# Shaping a minibinder against YbiH

The target is YbiH, a TetR family transcriptional regulator from Enterobacteriaceae.

Target sequence: MPIFLAKGEKFRPHAEKAERLFSQPAPDRDAIRELILLACKNMIMLLTQEDTVNLSKFISREQLSPTSAYQLVHEQVIDPLHTHLTRLVAAYTGCDANDTRMILHTHALLGEVLAFRLGKETILLRTGWPQFDEEKAELIYQTVTCHIDLILHGLTQRSLD

Starting binder sequence: HRLTPAEMQRLRDILYNIQFVFEANGGNINLKQARKVLIDSGVFTKEDIKEVIDVLKTGSIERLKRLVKEVIARGEARQ

Modelled complex:
């Protein structure tokens, strides 16, 4: 299942690492966190590249008026990614991956990444940046990492209550 | 045959969706589903469909990106 933009990991793709963690009775939370962050980093680096800007705009329009072409994108990219991230977040927090609340928390987490794609012009105007480059993408990733850590911590505390 | 502006935009949209899926999956895509979308759209020649599928089979993202530009250019010449 090609759900993680498995670039650069020829022998141990992200999905294989995740399945090994899921098979453990008490998987290491730091390892789960690293897999969540790697998936987000790969998405940020993809979505901030100049040559994907118009493709992402197109896919956002498909969400408003879906066609059979969007079914290809959903079935082969969005659903596997969303499902897998939900499993990771649920495993981190000790919750059920099929719980609607975990699905919604994961969806909001994905919103952290997509906000920089969808709101790109606003960020460029607010910062004065002429465009995204590798340095700016790294800053975005650091910001998203901070938010994800706070969210995972908060969700874990709520599940303990 | 000639493409209307709406048909040309549908051609672009489909190719960009295929490219996005292929890139996001590290040079992989469900070939049966991709072929079905290309055929059912009615906007690609049989020759273009074959060429796209052949490149998808190679797993080469760079070859697909290059071919997508070429097929778009061929479609624009048909307008």
């Amino acid at each position: 299942m090609p759900i993680f933009l498995a670039k650069g990991e020829k022998f141990r793709p992200h999905a294989e690492k995740a399945e090994r963690l899921f098979s453990q009775p008490a998987p290491d939370r730091d390892a789960i966190r690293e897999l969540i962050l790697l998936a987000c980093k790969n998405m940020i680096m993809l979505l901030t590249q100049e040559d994907t800007v118009n493709l992402s705009k197109f896919i956002s329009r498909e969400q408003l008026s879906p066609t059979s072409a969007y079914q290809l994108v959903h079935e082969q990219v969005i659903d596997p990614l969303h499902t897998h991230l939900t499993r990771l977040v649920a495993a981190y927090t000790g919750c059920d991956a099929n719980d609607t609340r975990m699905i919604l928390h994961t969806h909001a987490l994905l919103g952290e990444v997509l906000a920089f794609r969808l709101g790109k012009e606003t960020i460029l105007l607010r910062t004065g940046w002429p465009q995204f480059d590798e340095e700016k993408a790294e800053l975005i990733y650091q910001t998203v990492t901070c938010h994800i850590d706070l969210i995972l911590h908060g969700l874990t505390q709520r599940s303990l209550d | 045959h000639r493409l209307t502006p709406a048909e040309m935009q549908r051609l672009r949209d489909i190719l960009y969706n295929i490219q996005f899926v292929f890139e996001a999956n590290g040079g992989n895509i469900n070939l049966k589903q991709a072929r079905k979308v290309l055929i059912d759209s009615g906007v690609f020649t049989k020759e273009d469909i074959k060429e796209v599928i052949d490149v998808l089979k190679t797993g080469s993202i760079e070859r697909l990106k290059r071919l997508v530009k070429e097929v778009i250019a061929r479609g624009e010449a048909r307008q």

Every structure and outcome here is a computed prediction, and none has been measured in a laboratory.

## The hydrophobic patch and its rim

What happens with Ala24Val, on the binder's first helix, where alanine rests against target Val77? The mutant is predicted to bind about as well as the starting design, which remains the current lead. Valine keeps that contact and also reaches target Pro2 and Phe4, but touching more of the target brings no evident benefit.

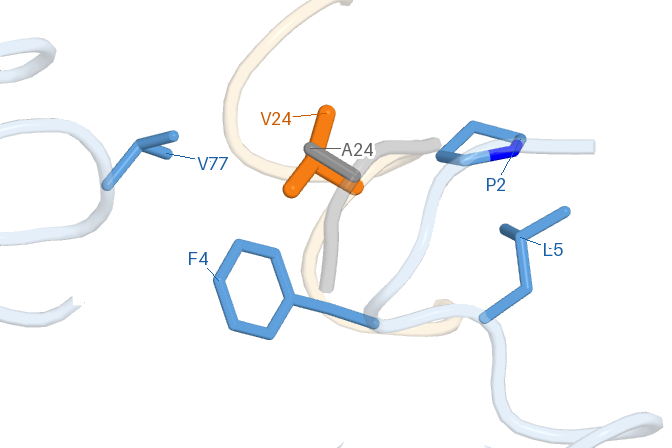
Ala24Val, with the old side chain in gray, the new one in orange, and target Pro2, Phe4, Leu5 and Val77 in blue. Only one of the repeated predictions is pictured each time, with dashes for its possible hydrogen bonds; the text follows the consensus of the predictions, so the two can differ.

What does Phe20Leu do to a helix 1 position whose ring lies against target Ile59, Val73 and Val77? Predicted binding gets worse, so phenylalanine stays. Leucine meets target Leu55 and Val73 but lets go of Ile59 and Val77. Although also hydrophobic, it is probably too small to cover this nonpolar patch as the ring does.

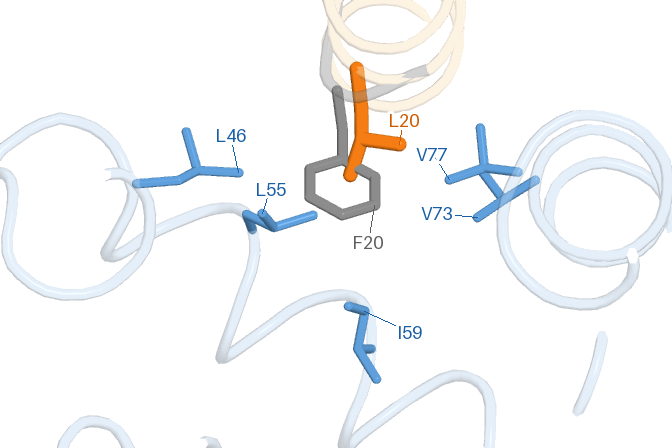
Phe20Leu among target Leu46, Leu55, Ile59, Val73 and Val77.

Binder Gln33, on helix 2, touches target Leu72 and hydrogen-bonds to Glu75 and Gln76, so how does Gln33Leu fare? It is predicted to bind better and becomes the current lead. Leucine sits against target Gln71 and Leu72, where a compact nonpolar group may be worth more than hydrogen bonds that compete with water.

Helix 1 responds too. Binder Arg10 gains a salt bridge to target Glu62 and a hydrogen bond to Thr67, binder Asn17 bonds to the backbone of target Ala69, and binder Ala24 eases away from target Val77.

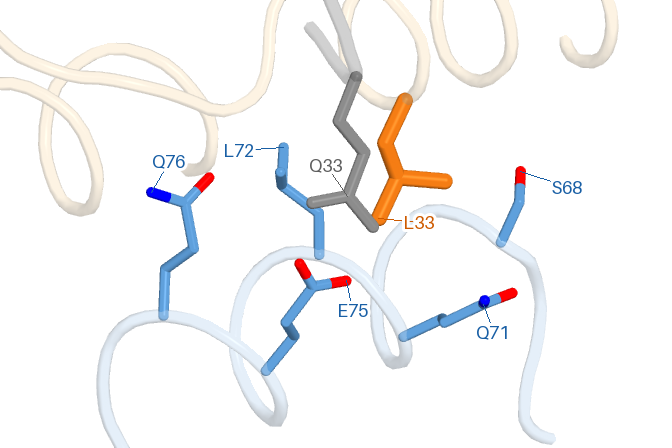
Gln33Leu beside target Ser68, Gln71, Leu72, Glu75 and Gln76.

What comes of pairing Ala24Val with Arg63Lys? Binder Ala24 now only grazes target Pro2, Ile3, Ala6 and Val77, while binder Arg63, on helix 4, has no lasting contact with the target. Predicted binding is essentially unchanged, and neither substitution is kept. Valine settles against target Pro2 and Val77, and lysine preserves a positive charge without engaging the target.

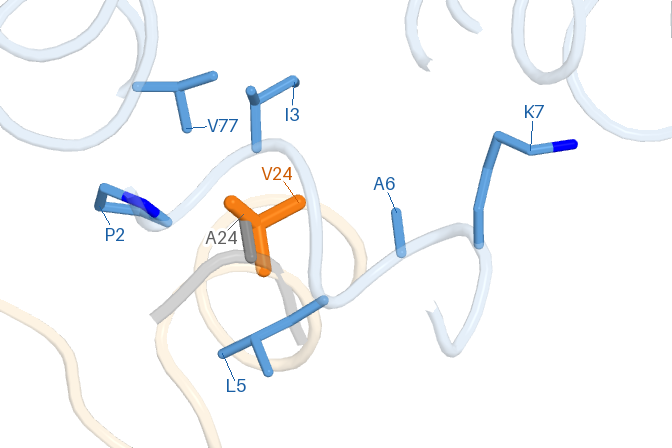
Ala24Val in the double mutant, near target Pro2, Ile3, Ala6 and Val77.

And Ala24Val alone, replacing that same loosely placed alanine in the current lead? This mutant is predicted to bind worse and is dropped. Valine contacts target Pro2, Ile3 and Ala6, while binder Asn17 loses its bond to target Ala69. The contacts do not clearly explain why valine is tolerated in the other mutants but costly here, though in none does the added bulk bring a gain.

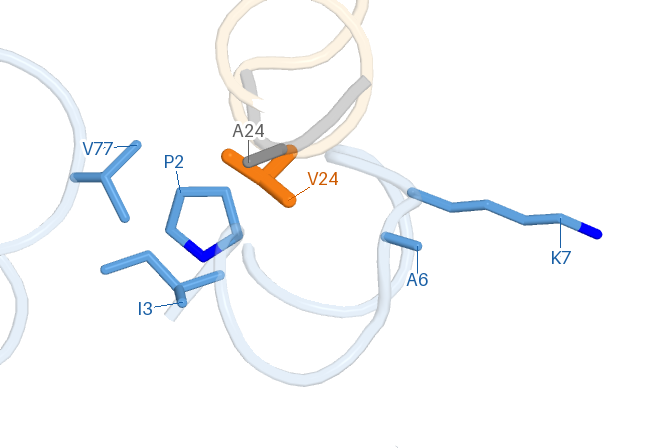
Ala24Val with target Pro2, Ile3, Ala6, Lys7 and Val77.

## Along the face of helix 1

How does the interface respond to Asn17Tyr, where asparagine touches target Phe58 and hydrogen-bonds to the backbone of Ala69? The prediction is for worse binding, and the current lead stands. Tyrosine retains both interactions and adds target Leu55 and Val73, yet binder Arg10 loses its links to target Glu62 and Thr67. Making room for the large ring may shift the helix.

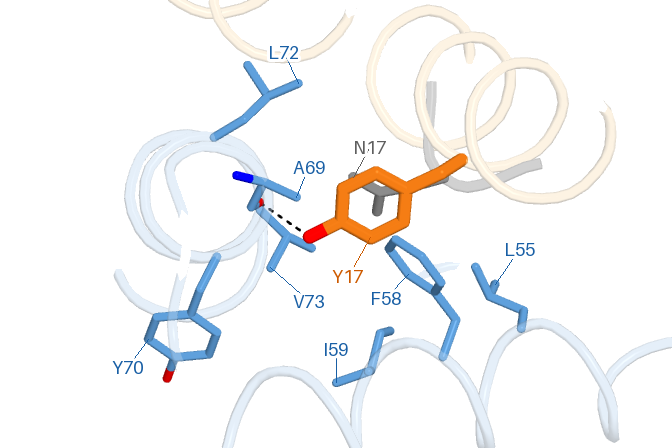
Asn17Tyr surrounded by target Leu55, Phe58, Ala69, Leu72 and Val73.

What if Phe20Asn and Asn28Tyr come together? Binder Phe20 now nestles against target Leu55, Val73 and Val77, and binder Asn28, in a loop, just brushes target Gln76. The pair is predicted to bind far worse and is discarded.

Asn20 makes only a glancing contact with target Leu55, Tyr28 bonds through its backbone to target Gln76, and binder Arg10 loses its polar contacts. Replacing the ring at 20 with a small polar group is the likely cause, in line with Phe20Leu, but neither substitution is tested alone.

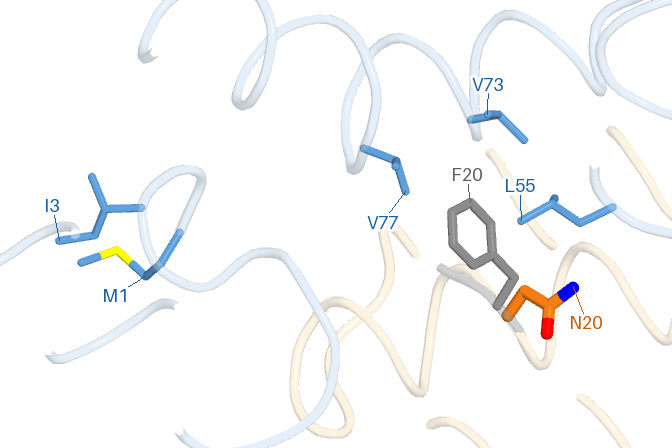
Phe20Asn opposite target Met1, Ile3, Leu55, Val73 and Val77.

What is the effect of Asp13Pro, given that aspartate leans on target Phe58 and forms a salt bridge with Arg61? Binding is predicted to be worse, so aspartate is retained. Proline still touches target Phe58, but the salt bridge disappears, as do the polar contacts of binder Arg10 and Asn17. Proline has no backbone amide hydrogen and may distort the helix, which would explain losses on both sides of it.

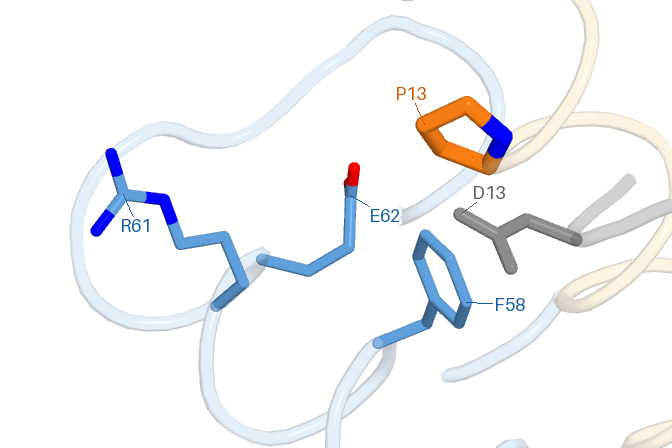
Asp13Pro next to target Phe58, Arg61 and Glu62.

Does Tyr16Glu matter, at a position where tyrosine makes no consistent contact with the target? The mutant is predicted to bind much as before and is not carried forward. Glutamate merely skims target Asn54, so the new charge apparently finds no strong partner.

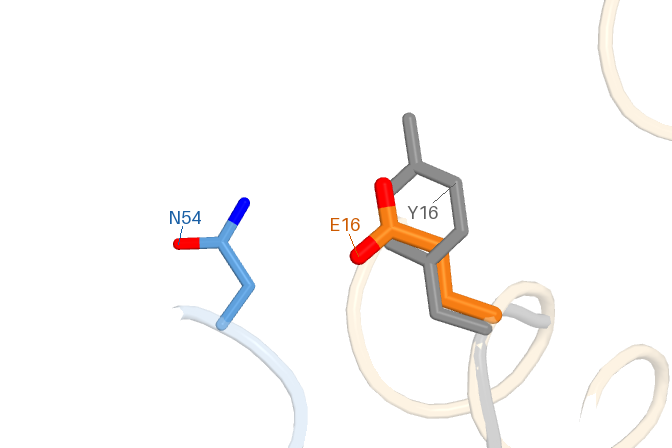
Tyr16Glu near target Asn54.

How does Arg10Tyr turn out, replacing an arginine that pairs with target Glu62 and hydrogen-bonds to Thr67? Better binding is predicted, and this mutant, which also carries Leu33, takes over as the current lead. Tyrosine lies against target Phe58. The arginine's polar contacts are gone, along with the bond from binder Asn17 to target Ala69, suggesting that contact between the aromatic rings more than repays them.

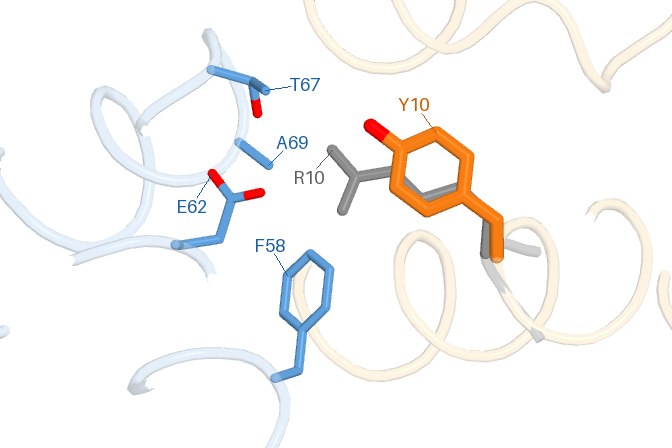
Arg10Tyr with target Phe58, Glu62, Thr67 and Ala69.

What follows when Tyr10Gln exchanges that ring on target Phe58 for an amide? The mutant is predicted to bind far worse, and Tyr10 stays. Glutamine finds no stable partner, and on helix 2, binder Val37 and Asp40 part from target Leu72 and Ser68, respectively. With neither arginine's charge nor tyrosine's broad face, it probably leaves this end of the interface unanchored.

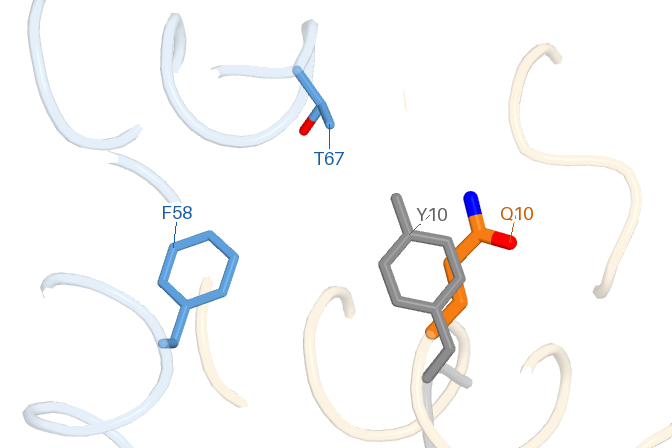
Tyr10Gln beside target Phe58 and Thr67.

## Around the edges of the interface

What does reversing a charge with Glu23Arg do, where the helix 1 glutamate lightly brushes target Ile3? Predicted binding hardly moves, leaving the current lead in place. Arginine makes no sustained contact. Binder Asn17 regains its bond to target Ala69 while binder Ala24 loses a backbone-to-backbone hydrogen bond with target Ile3, and these changes may offset each other.

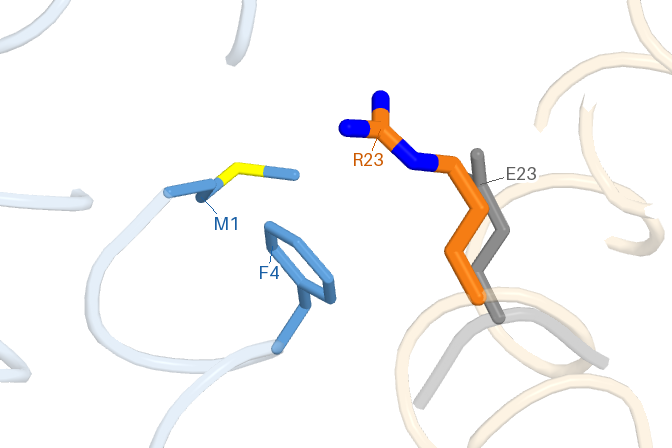
Glu23Arg with target Met1 and Phe4.

How about Asn28Thr, in the binder loop that passes just within reach of target Gln76? The prediction is about the same, so asparagine remains. Threonine touches Gln76 just as faintly, which suggests that neither side chain contributes much. The bond between binder Asn17 and target Ala69 reappears without an overall gain.

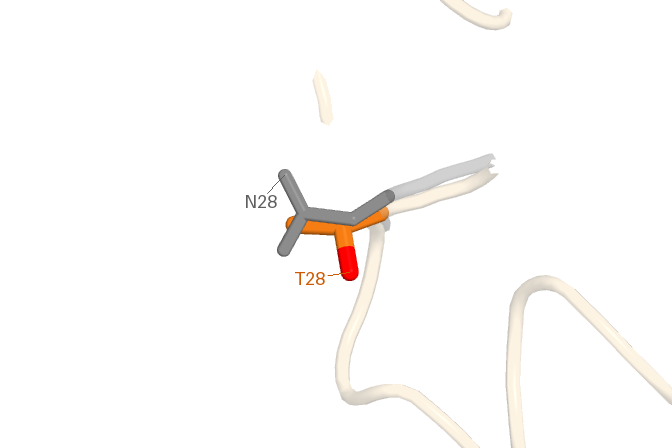
Asn28Thr, with no target residue close enough to be drawn.

Does Ile39Lys change anything, at a helix 2 position with no persistent target contact? It is predicted to bind comparably and is not adopted. Lysine does not engage the target either, and its charge can presumably stay in water.

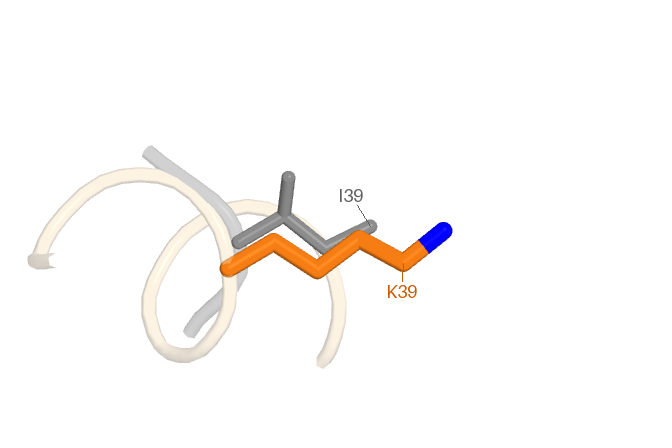
Ile39Lys, with no target residue near enough to appear.

## From target Phe58 to Gln76

What results from combining Tyr10Gln with Ile18Lys on helix 1, where tyrosine rests on target Phe58 and isoleucine grazes target Leu72? This mutant is predicted to bind far worse and is set aside. It cannot be placed reliably on the target, so its contacts are unknown. Tyr10Gln is already very costly alone, and any share due to Ile18Lys is uncertain.

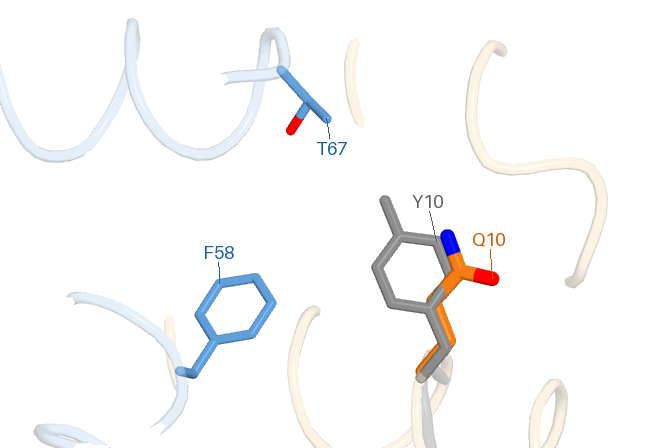
Tyr10Gln, with the mutant laid onto the earlier design's pose, near target Phe58 and Thr67.

How does Leu33Phe compare with the leucine that sits against target Gln71 and Leu72? Predicted binding is far worse, so leucine is kept. Phenylalanine holds both contacts and adds target Glu75, and binder Asn17 now reaches target Val73, but binder Tyr10 comes off target Phe58. The larger side chain may tilt the binder, sacrificing a valuable contact some distance away.

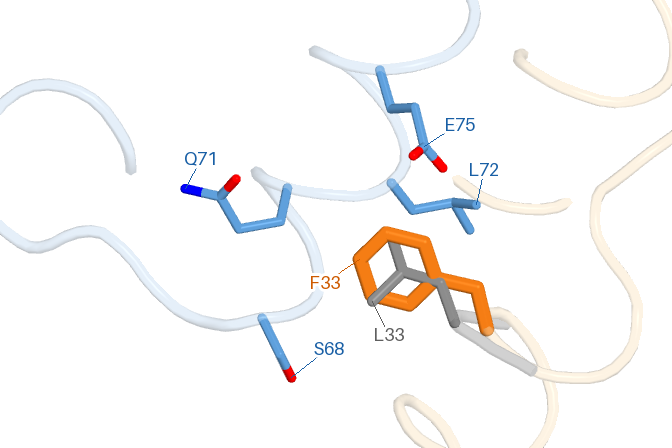
Leu33Phe against target Ser68, Gln71, Leu72 and Glu75.

What do Tyr16Glu and Asn17Leu do together, when the tyrosine has no regular partner and the asparagine touches target Phe58? The mutant is predicted to bind better, and both substitutions enter the current lead. Glu16 rests against target Leu55, and Leu17 spans target Phe58, Leu72 and Val73, although the backbone bond between binder Ala24 and target Ile3 is lost.

Leucine plausibly fills this hydrophobic site without the bulk of tyrosine at 17. Tyr16Glu alone makes little difference on an earlier lead, but Asn17Leu is never isolated, so the gain belongs to the pair.

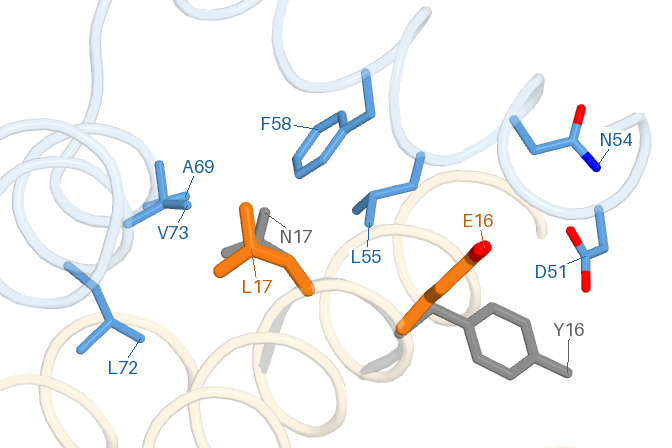
Asn17Leu and Tyr16Glu among target Asn54, Leu55, Phe58, Leu72 and Val73.

What happens with Asn30His, where the loop asparagine hydrogen-bonds to target Glu75 and, through its own backbone, to target Gln76? No appreciable change in binding is predicted, and the current lead keeps asparagine. Histidine makes the same bonds, probably because it too can donate a hydrogen bond, while the backbone interaction depends little on the side chain.

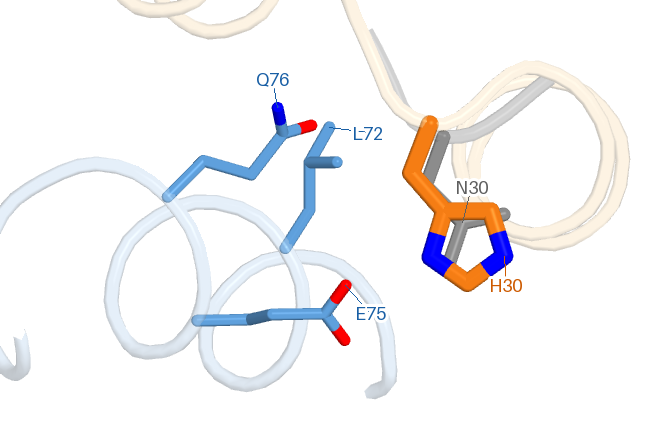
Asn30His alongside target Leu72, Glu75 and Gln76.

## The whole interface

The best design overall carries Arg10Tyr, Tyr16Glu, Asn17Leu and Gln33Leu. It is predicted to bind far better than the starting design, and its interface is modelled with confidence.

Final binder sequence: HRLTPAEMQYLRDILELIQFVFEANGGNINLKLARKVLIDSGVFTKEDIKEVIDVLKTGSIERLKRLVKEVIARGEARQ

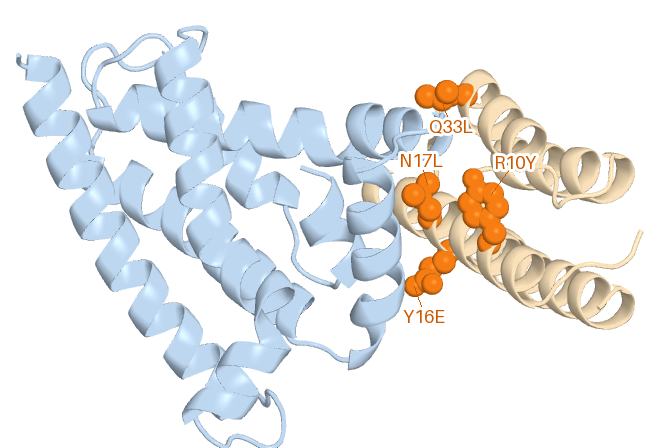
The final complex, with the target in pale blue, the binder in pale orange and the side chains that differ from the start as orange spheres.

The predictions favor a binder whose first helix covers YbiH's hydrophobic surface with well-fitted side chains. That means tyrosine at 10 against target Phe58, and phenylalanine at 20 over target Ile3, Leu55, Val73 and Val77. Between them, leucine at 17, favored in company with glutamate at 16, spans target Phe58, Leu72 and Val73. On helix 2, position 33 does best with a medium-sized aliphatic residue, leucine, against target Gln71 and Leu72. Binder Ile14, Val21, Ile29 and Val37 extend the modelled nonpolar face, though no mutant tests them.

Polar contacts border this face. Binder Asp13 pairs with target Arg61, binder Asn25 and Asn30 bond to target Gln76, and binder Asp40 bonds to target Ser68. At binder position 30, asparagine and histidine serve target Glu75 about equally well.

The predictions argue against glutamine at 10, proline at 13, smaller or polar residues at 20, and aromatic bulk at 17 or 33, where local gains come with lost contacts elsewhere. They offer no reward for valine at 24, or for the substitutions tried at the peripheral binder positions 23, 28, 39 and 63.